Scientist: The target is a glutaredoxin from Kyanoviridae, and this site mixes nonpolar and aromatic side chains with lysines, arginine and glutamates. A binder has to cover the greasy patches while leaving those charges with partners or access to water.

The target sequence is: MQNNMDIVMYSIPGCKYCLHAKELFRRAKVDYEHYVVGKDLTKTDLLEKYPLAHGYPYIVIDGEPIVGGLVETAKLFVQKGLVSSKS

The starting design, a 90-residue minibinder, is: SNPENSEEAKKEAKKALEELKKILGKKNAEIVLKRIEEVAKRKGKGTAKAIAKVLRFMRDMFFQHPKPYSEQDLRNLAEPFFPIVVGDDD

Modelled complex:
């Protein structure tokens, strides 16, 4: 099953591109967990686990933060064949 | 007339392209635009408003992660983001 990655997305209230991230995940047919900083955890909690976290949505796959966030996540999904790069 | 191809929509698309050029450079921004136009034609969604939406989205994505992308990366990224931003027939 191509979608067995452990995907976690951290956002903030009013997250500008979180809907686009959700749509990317939907189109890739992958499951993910979504936590909202300021509701589900504090920013301090996030930084204790991921000291270099900045920018939202903050995406972690298989325990590895995706440097470059949504754009690099999309690049990875293209590379894995989960979303189309052409027709 | 169709407001998605209005003079306002065309101006917004031109503005978004100029902003993208500031981030990626002229060559790379034009590669992104060309791919967006190809996808738009294939999906029948090539209005000026749709082009502007995707260009502004790509501008924001590359602004948050400024690094040199290959020509292939730029084309590959424009393809999946089009339906994410504009909506999809399927």
């Amino acid at each position: 099953m191509q979608n067995n990655m452990d995907i976690v997305m951290y956002s903030i209230p009013g997250c500008k591109y979180c809907l686009h991230a959700k749509e990317l995940f939907r189109r890739a047919k992958v499951d993910y967990e979504h936590y909202v900083v300021g509701k589900d955890l504090t920013k301090t909690d996030l930084l204790e686990k991921y000291p270099l976290a900045h920018g939202y949505p903050y995406i972690v796959i298989d325990g590895e933060p995706i440097v470059g966030g949504l754009v690099e996540t999309a690049k990875l999904f293209v590379q894995k064949g989960l979303v189309s790069s052409k027709s | 007339s169709n407001p998605e191809n209005s003079e306002e929509a065309k101006k917004e698309a031109k503005k978004a392209l100029e902003e993208l050029k500031k981030i990626l450079g002229k060559k790379n921004a034009e590669i992104v635009l060309k791919r967006i136009e190809e996808v738009a034609k294939r999906k029948g969604k090539g209005t000026a408003k749709a082009i502007a939406k995707v260009l502004r989205f790509m501008r924001d994505m590359f602004f948050q992660h400024p690094k040199p992308y290959s020509e292939q990366d730029l084309r590959n990224l424009a393809e999946p983001f089009f339906p994410i931003v504009v909506g999809d027939d399927d």

How do they meet?

Colleague: Every structure and binding effect discussed here is computed, not measured. The binder's third helix lies against target Tyr17, Leu70 and Val71, and the following loop reaches target Glu72. Its fourth helix covers target residues from His20 to Arg27, along with Ala74, Lys75 and the target's C-terminal tail, which the binder's second helix also touches.

Scientist: Call the best design so far the reference. What does His65Tyr, in that binder loop, do to the starting design?

Colleague: It is predicted to strengthen binding, and this variant becomes the reference. Histidine hydrogen-bonds to target Glu72 and touches Val67, Gly68 and Val71. Tyrosine gives up that bond and lies against target Gly68, Gly69 and Val71. Its larger ring may suit the backbone that glycines leave exposed.

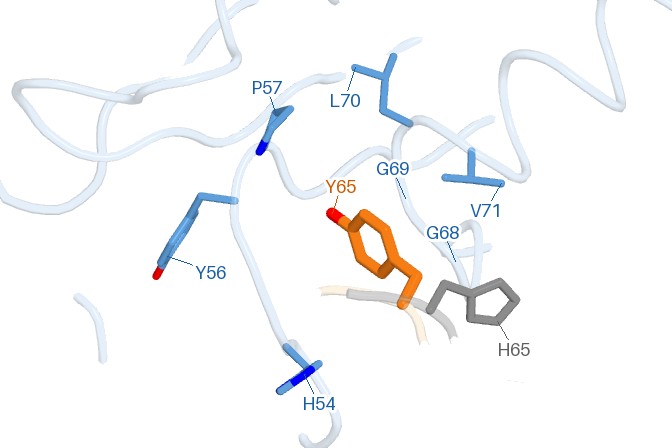
His65Tyr near target Gly68, Gly69 and Val71, with the old side chain gray, the new one orange and target residues blue. Throughout, dashed lines are the polar contacts of just the one model drawn; the text counts only contacts that most of the models share.

Scientist: What about Arg35Leu/Arg42Glu/Tyr65His?

Colleague: Predicted affinity is far lower. In the reference, both second-helix arginines touch the target's tail and binder Tyr65 covers the glycines. The variant cannot be placed reliably on the target, so its contacts are unknown and no single mutation can be blamed.

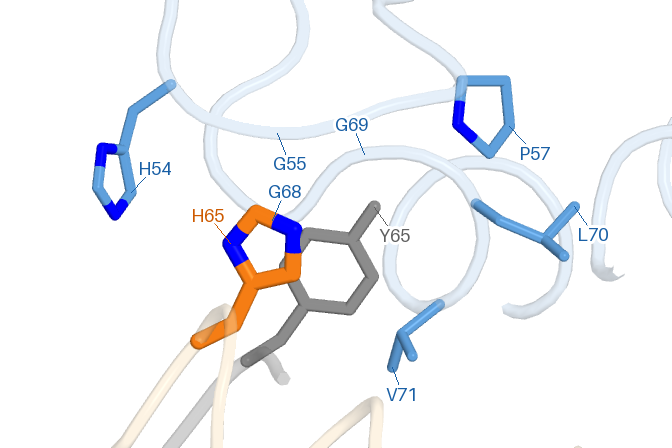
Tyr65His beside target Gly68, Gly69 and Val71.

Scientist: And Arg42Lys/Met61Ala/Asp88Glu?

Colleague: That is a large predicted loss. Binder Met61, in the third helix, reaches target Tyr17, Leu70 and Val71, whereas alanine reaches only Val71. Lys42 drops the contact with target Lys86, and Glu88 replaces a salt bridge to target Arg27 with a backbone hydrogen bond. Any of these could contribute.

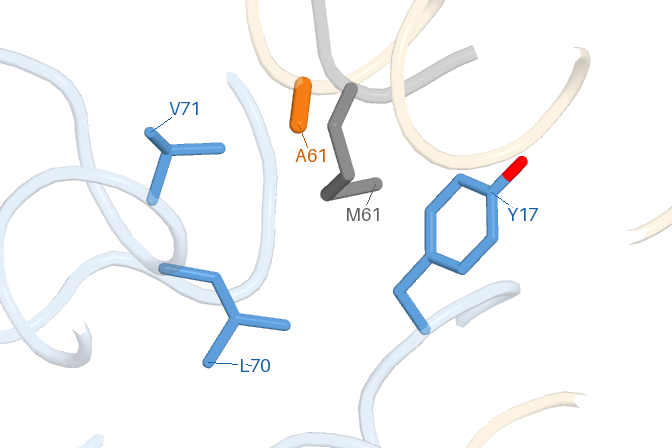
Met61Ala with target Tyr17, Leu70 and Val71.

Scientist: How does Asp60Ser/Met61Leu/Ile84Met fare?

Colleague: It is predicted to weaken binding greatly. Ser60 still hydrogen-bonds to target Tyr17, Leu61 still meets target Leu70 and Val71, and Met84, in the fourth helix, keeps target His20, Glu23 and Leu24. Such similar contacts leave the result unexplained, though the lost charge or altered shapes may matter.

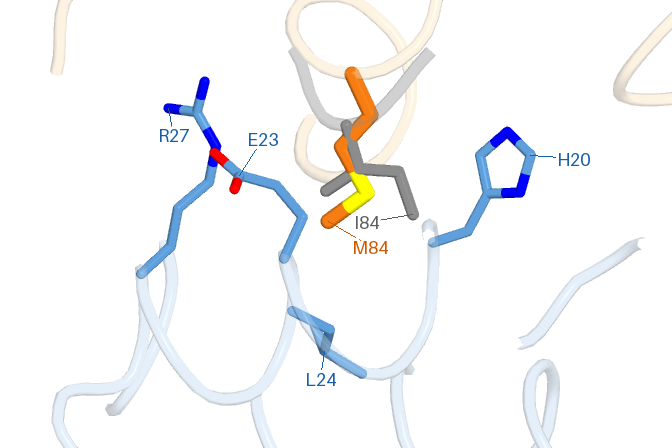
Ile84Met among target His20, Glu23, Leu24 and Arg27.

Scientist: What happens with Asp60Val alone?

Colleague: Predicted affinity falls steeply. This third-helix aspartate rests against target Tyr17 and hydrogen-bonds to it, while valine keeps only the nonpolar contact. With target Lys16 nearby, the position probably favors a negative charge.

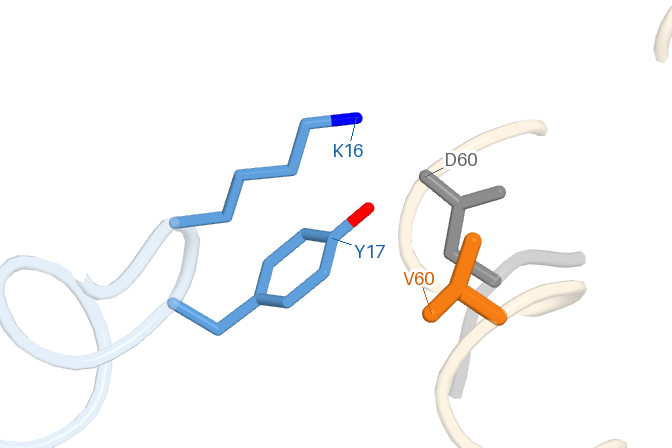
Asp60Val next to target Lys16 and Tyr17.

Scientist: And Ile84Ser?

Colleague: It is predicted to be strongly deleterious. Isoleucine nestles among target His20, Glu23 and Leu24, and with serine no dependable binding arrangement emerges. A small polar side chain likely leaves that patch poorly filled.

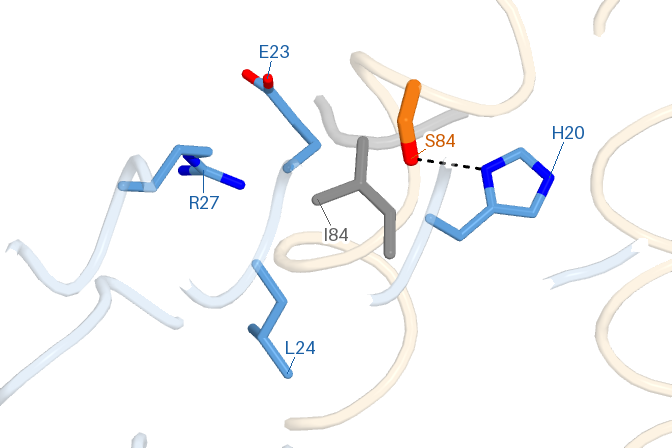
Ile84Ser with target His20, Glu23, Leu24 and Arg27.

Scientist: What does Asn76Tyr do, earlier in the fourth helix?

Colleague: It brings a large predicted loss. Asparagine sits against target Ser85, but tyrosine finds no lasting partner, and binder Tyr65 also loses target Val71. The ring may be too bulky to settle beside the tail.

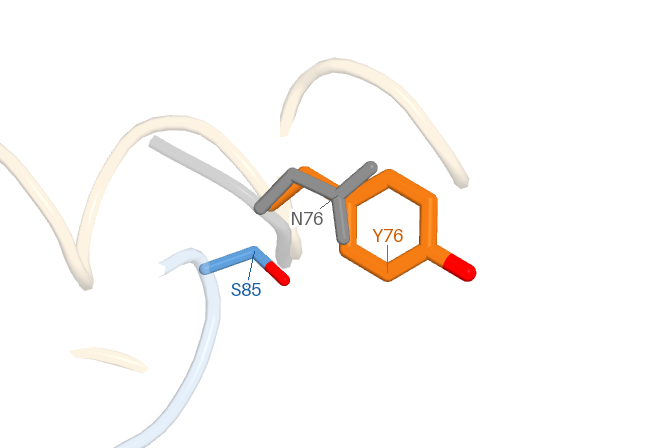
Asn76Tyr near target Ser85.

Scientist: How about Arg35Glu/Tyr69Ser/Leu77Tyr?

Colleague: Binding is predicted to be much weaker. In the reference, Arg35 hydrogen-bonds to the backbone of target Ser85 and Lys86, loop residue Tyr69 touches target Val71, and fourth-helix Leu77 meets target Ala74 and Lys75. The variant's placement is uncertain, and the effects of reversed charge, a lost ring and added bulk cannot be separated.

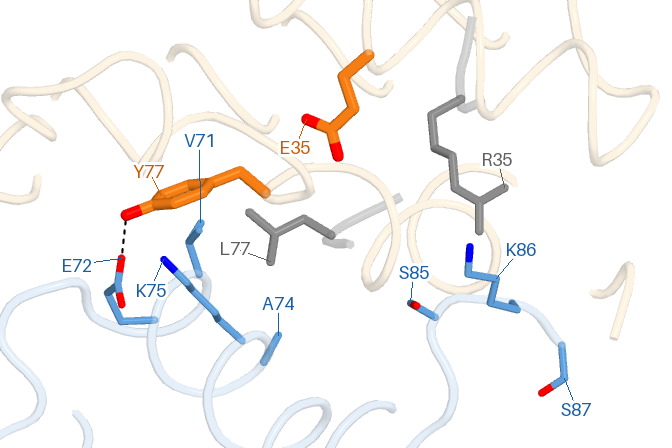
Leu77Tyr and Arg35Glu with target Ala74, Lys75, Ser85 and Lys86.

Scientist: What is the result for Ile84Asn?

Colleague: Predicted affinity is far lower. As with serine, no trustworthy complex replaces the one in which isoleucine meets target His20, Glu23 and Leu24. Asparagine is closer to isoleucine in size, which suggests that nonpolar character matters here as well as volume.

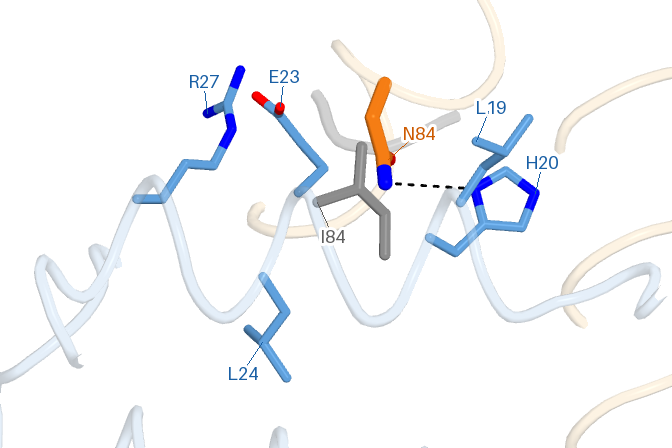
Ile84Asn among target Leu19, His20, Glu23, Leu24 and Arg27.

Scientist: And Asp60Gly?

Colleague: It is predicted to weaken binding sharply. Glycine loses the hydrogen bond and only grazes target Tyr17, and binder Met61 also loses that ring. Removing the carboxylate is a plausible cause, and glycine's flexibility may also unsettle the helix.

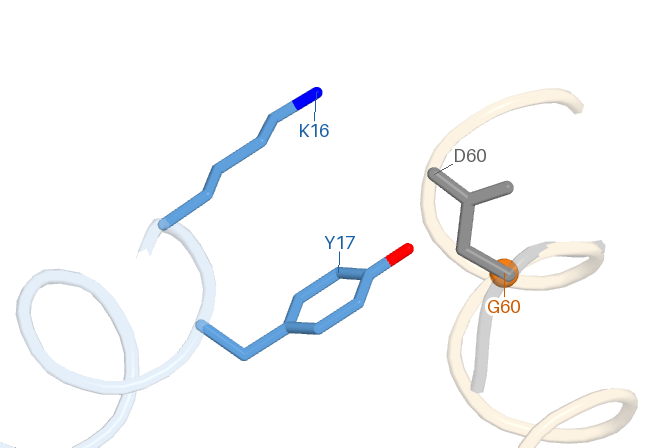
Asp60Gly beside target Lys16 and Tyr17.

Scientist: What about Phe57Leu, a helical turn away?

Colleague: The predicted loss is large. Phenylalanine spans target Tyr17, His20 and Leu70, linking two stretches of the target chain. With leucine, the binder has no well-defined position on the target. Both residues are hydrophobic, so the ring's reach and flat face are probably what count.

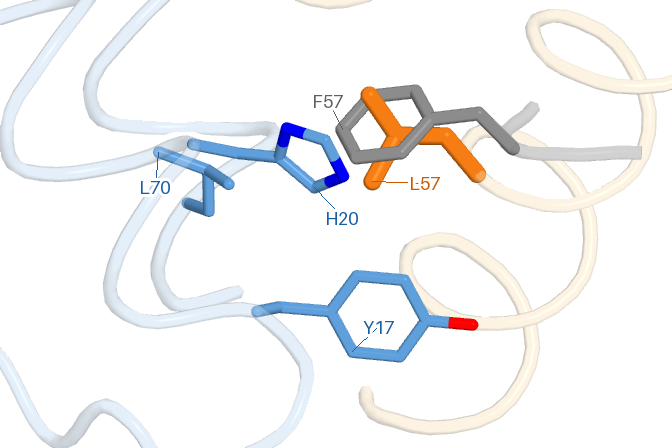
Phe57Leu with target Tyr17, His20 and Leu70.

Scientist: How does Arg35Leu/Met61Phe/Lys67Pro compare with the reference?

Colleague: It is predicted to be highly deleterious. It removes the arginine that bonds to the target's tail, puts a rigid ring where methionine meets target Tyr17, Leu70 and Val71, and removes the loop lysine that pairs with target Glu72. The modelled complex is too uncertain to show new contacts, and the cause stays unresolved.

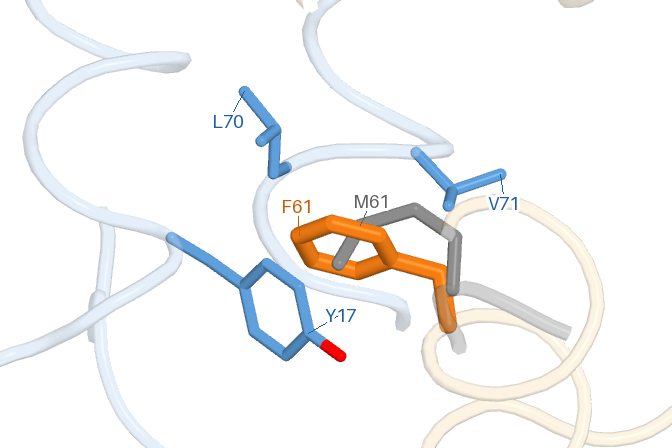
Met61Phe near target Tyr17, Leu70 and Val71.

Scientist: And Pro80Val, in the fourth helix?

Colleague: Predicted affinity is higher, so it joins His65Tyr in the reference. Proline touches target Val78 and Val83, and valine only Val83. Elsewhere, binder Tyr69 gains a hydrogen bond to target Glu72, Phe81 reaches target Leu70 and Ile84 reaches target Arg27, while binder Arg35 and Tyr65 lose some contact. Valine restores the backbone amide hydrogen that proline lacks, which may let the helix seat better.

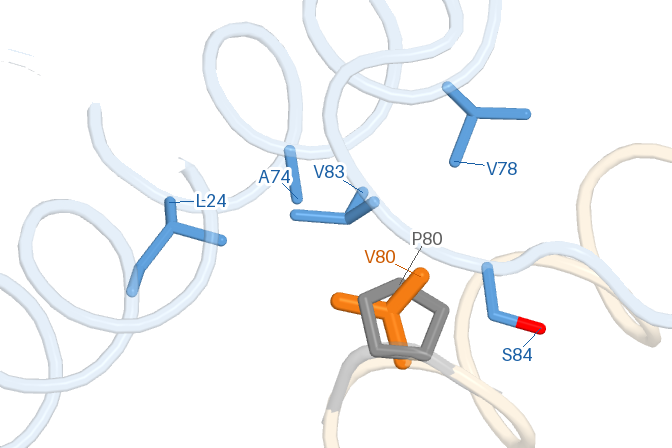
Pro80Val with target Leu24, Ala74, Val78 and Val83.

Scientist: What does Asp60Gly/Asp73Arg/Glu79Asp do to that reference?

Colleague: It is predicted to weaken binding greatly. Asp60 here forms a salt bridge with target Lys16 and a hydrogen bond to Tyr17, and glycine loses both. In the fourth helix, Arg73 trades a salt bridge with target Lys75 for one with Glu72, leaving its positive charge beside that lysine. The shorter Asp79 keeps target Ser85 but loses Lys86. Asp60Gly alone is deleterious in the earlier prediction, so the other mutations' shares are unclear.

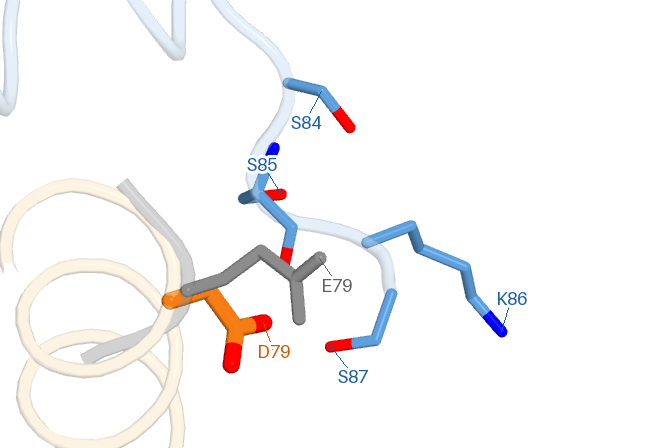
Glu79Asp beside target Ser84, Ser85, Lys86 and Ser87.

Scientist: What about Gly46Lys/Met61Gln/Asp88Leu?

Colleague: It is a predicted gain, and all three mutations enter the reference. At the end of the fourth helix, Asp88 has no stable partner in the preceding reference, whereas leucine lies against target Leu19 and His20. Gln61 keeps target Val71 but gives up Tyr17 and Leu70, and loop position 46 makes no persistent contact either way. The added nonpolar packing could explain the gain, but no variant isolates it.

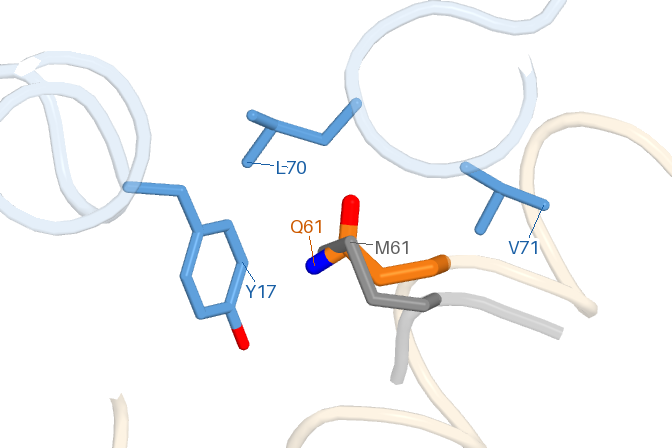
Met61Gln with target Tyr17, Leu70 and Val71.

Scientist: How does Arg35Lys fare?

Colleague: It is predicted to be neutral, and the reference stays. Lysine loses arginine's hydrogen bond to the backbone of target Lys86. Elsewhere, binder Leu88 leaves target Leu19 and His20, while binder Asp90 gains a salt bridge with target Arg26. These shifts may offset one another or simply matter little.

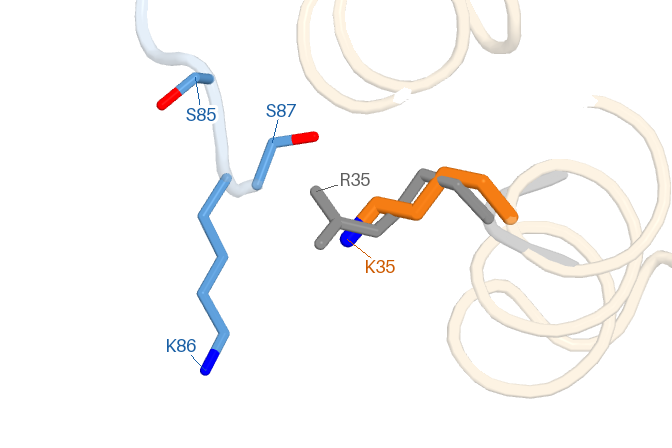
Arg35Lys near target Ser85, Lys86 and Ser87.

Scientist: And Asp60Glu?

Colleague: Predicted affinity is about the same, so aspartate is kept. Glutamate still leans on target Tyr17, but without the hydrogen bond or the salt bridge to target Lys16. Set against valine and glycine, this suggests that an acidic side chain matters more than those exact bonds.

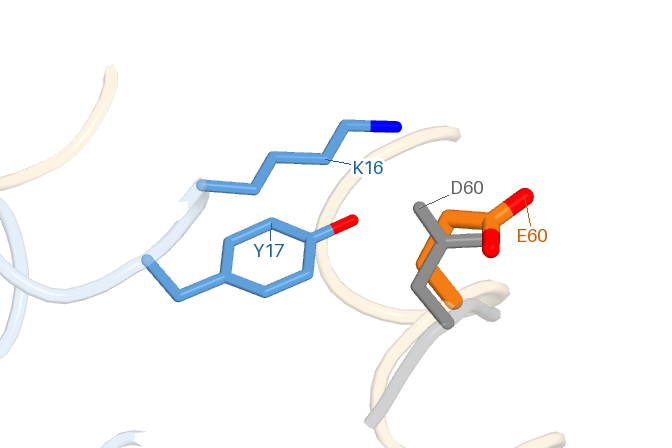
Asp60Glu next to target Lys16 and Tyr17.

Scientist: What does Arg35Leu do by itself?

Colleague: Predicted binding is essentially unchanged, and the mutation is not carried forward. Leucine loses the bond to target Lys86, and binder Val80 slips off target Val83. The arginine therefore seems dispensable. The earlier losses involving Arg35Leu probably owe more to its companions, although the reference differs.

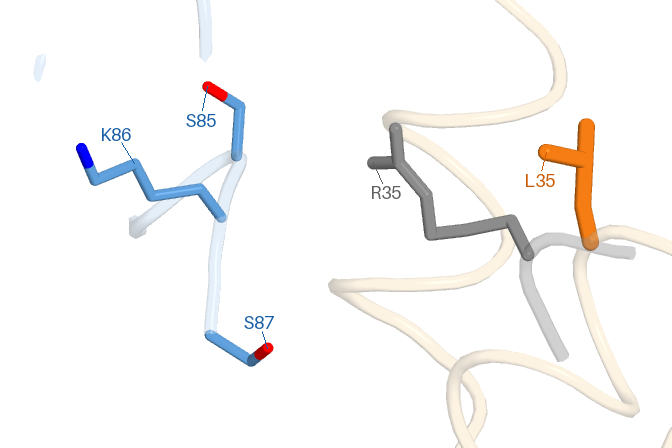
Arg35Leu beside target Ser85, Lys86 and Ser87.

Scientist: And Ile84Met by itself?

Colleague: It is predicted to weaken binding, so isoleucine stays. Methionine keeps target His20, Glu23 and Leu24 but loses Arg27. Binder Phe81 also loses target Leu70, and binder Leu88 loses target Leu19 and His20. A compact, branched side chain may seat this helix better than a long, flexible one.

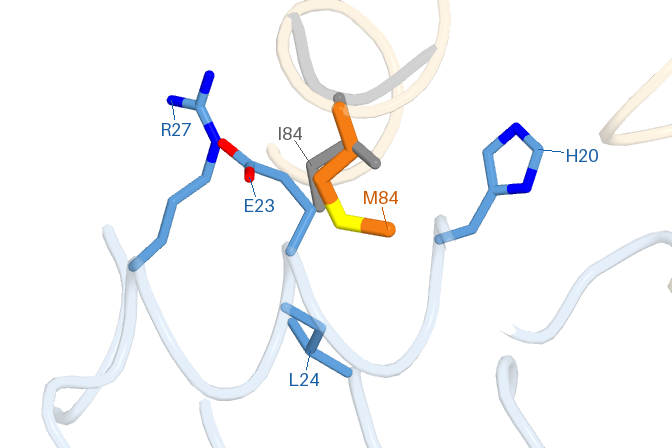
Ile84Met with target His20, Glu23, Leu24 and Arg27.

Scientist: Which design is best overall?

Colleague: The one carrying Gly46Lys/Met61Gln/His65Tyr/Pro80Val/Asp88Leu. Its predicted affinity is far higher than the starting design's, and its interface is modelled with confidence.

Its sequence is: SNPENSEEAKKEAKKALEELKKILGKKNAEIVLKRIEEVAKRKGKKTAKAIAKVLRFMRDQFFQYPKPYSEQDLRNLAEVFFPIVVGLDD

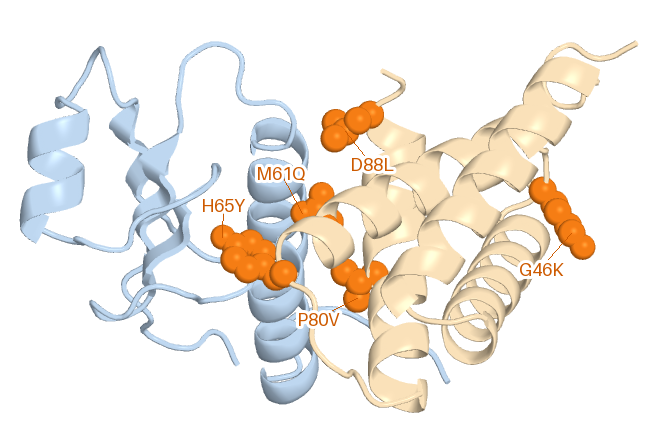
The whole final complex, with the target pale blue, the binder pale orange and side chains that differ from the start as orange spheres.

Scientist: So what does this target want from a binder?

Colleague: The predictions favor an aromatic ring at binder position 57, spanning target Tyr17, His20 and Leu70, and a branched nonpolar residue at 84, against target His20, Glu23 and Leu24. Position 60 needs an acid beside target Lys16 and Tyr17, and either aspartate or glutamate serves. Tyrosine is preferred to histidine at 65, over the target's glycines, and valine to proline at 80. Lys46, Gln61 and Leu88 are supported only as a set. Binder Lys67 and Asp73 complement target Glu72 and Lys75, though neither is changed alone, while position 35 tolerates lysine or leucine.

The predictions argue against small or polar residues at 84 and, less strongly, methionine there. They also advise avoiding leucine at 57, valine or glycine at 60, and a bulky tyrosine at 76 beside the target's tail.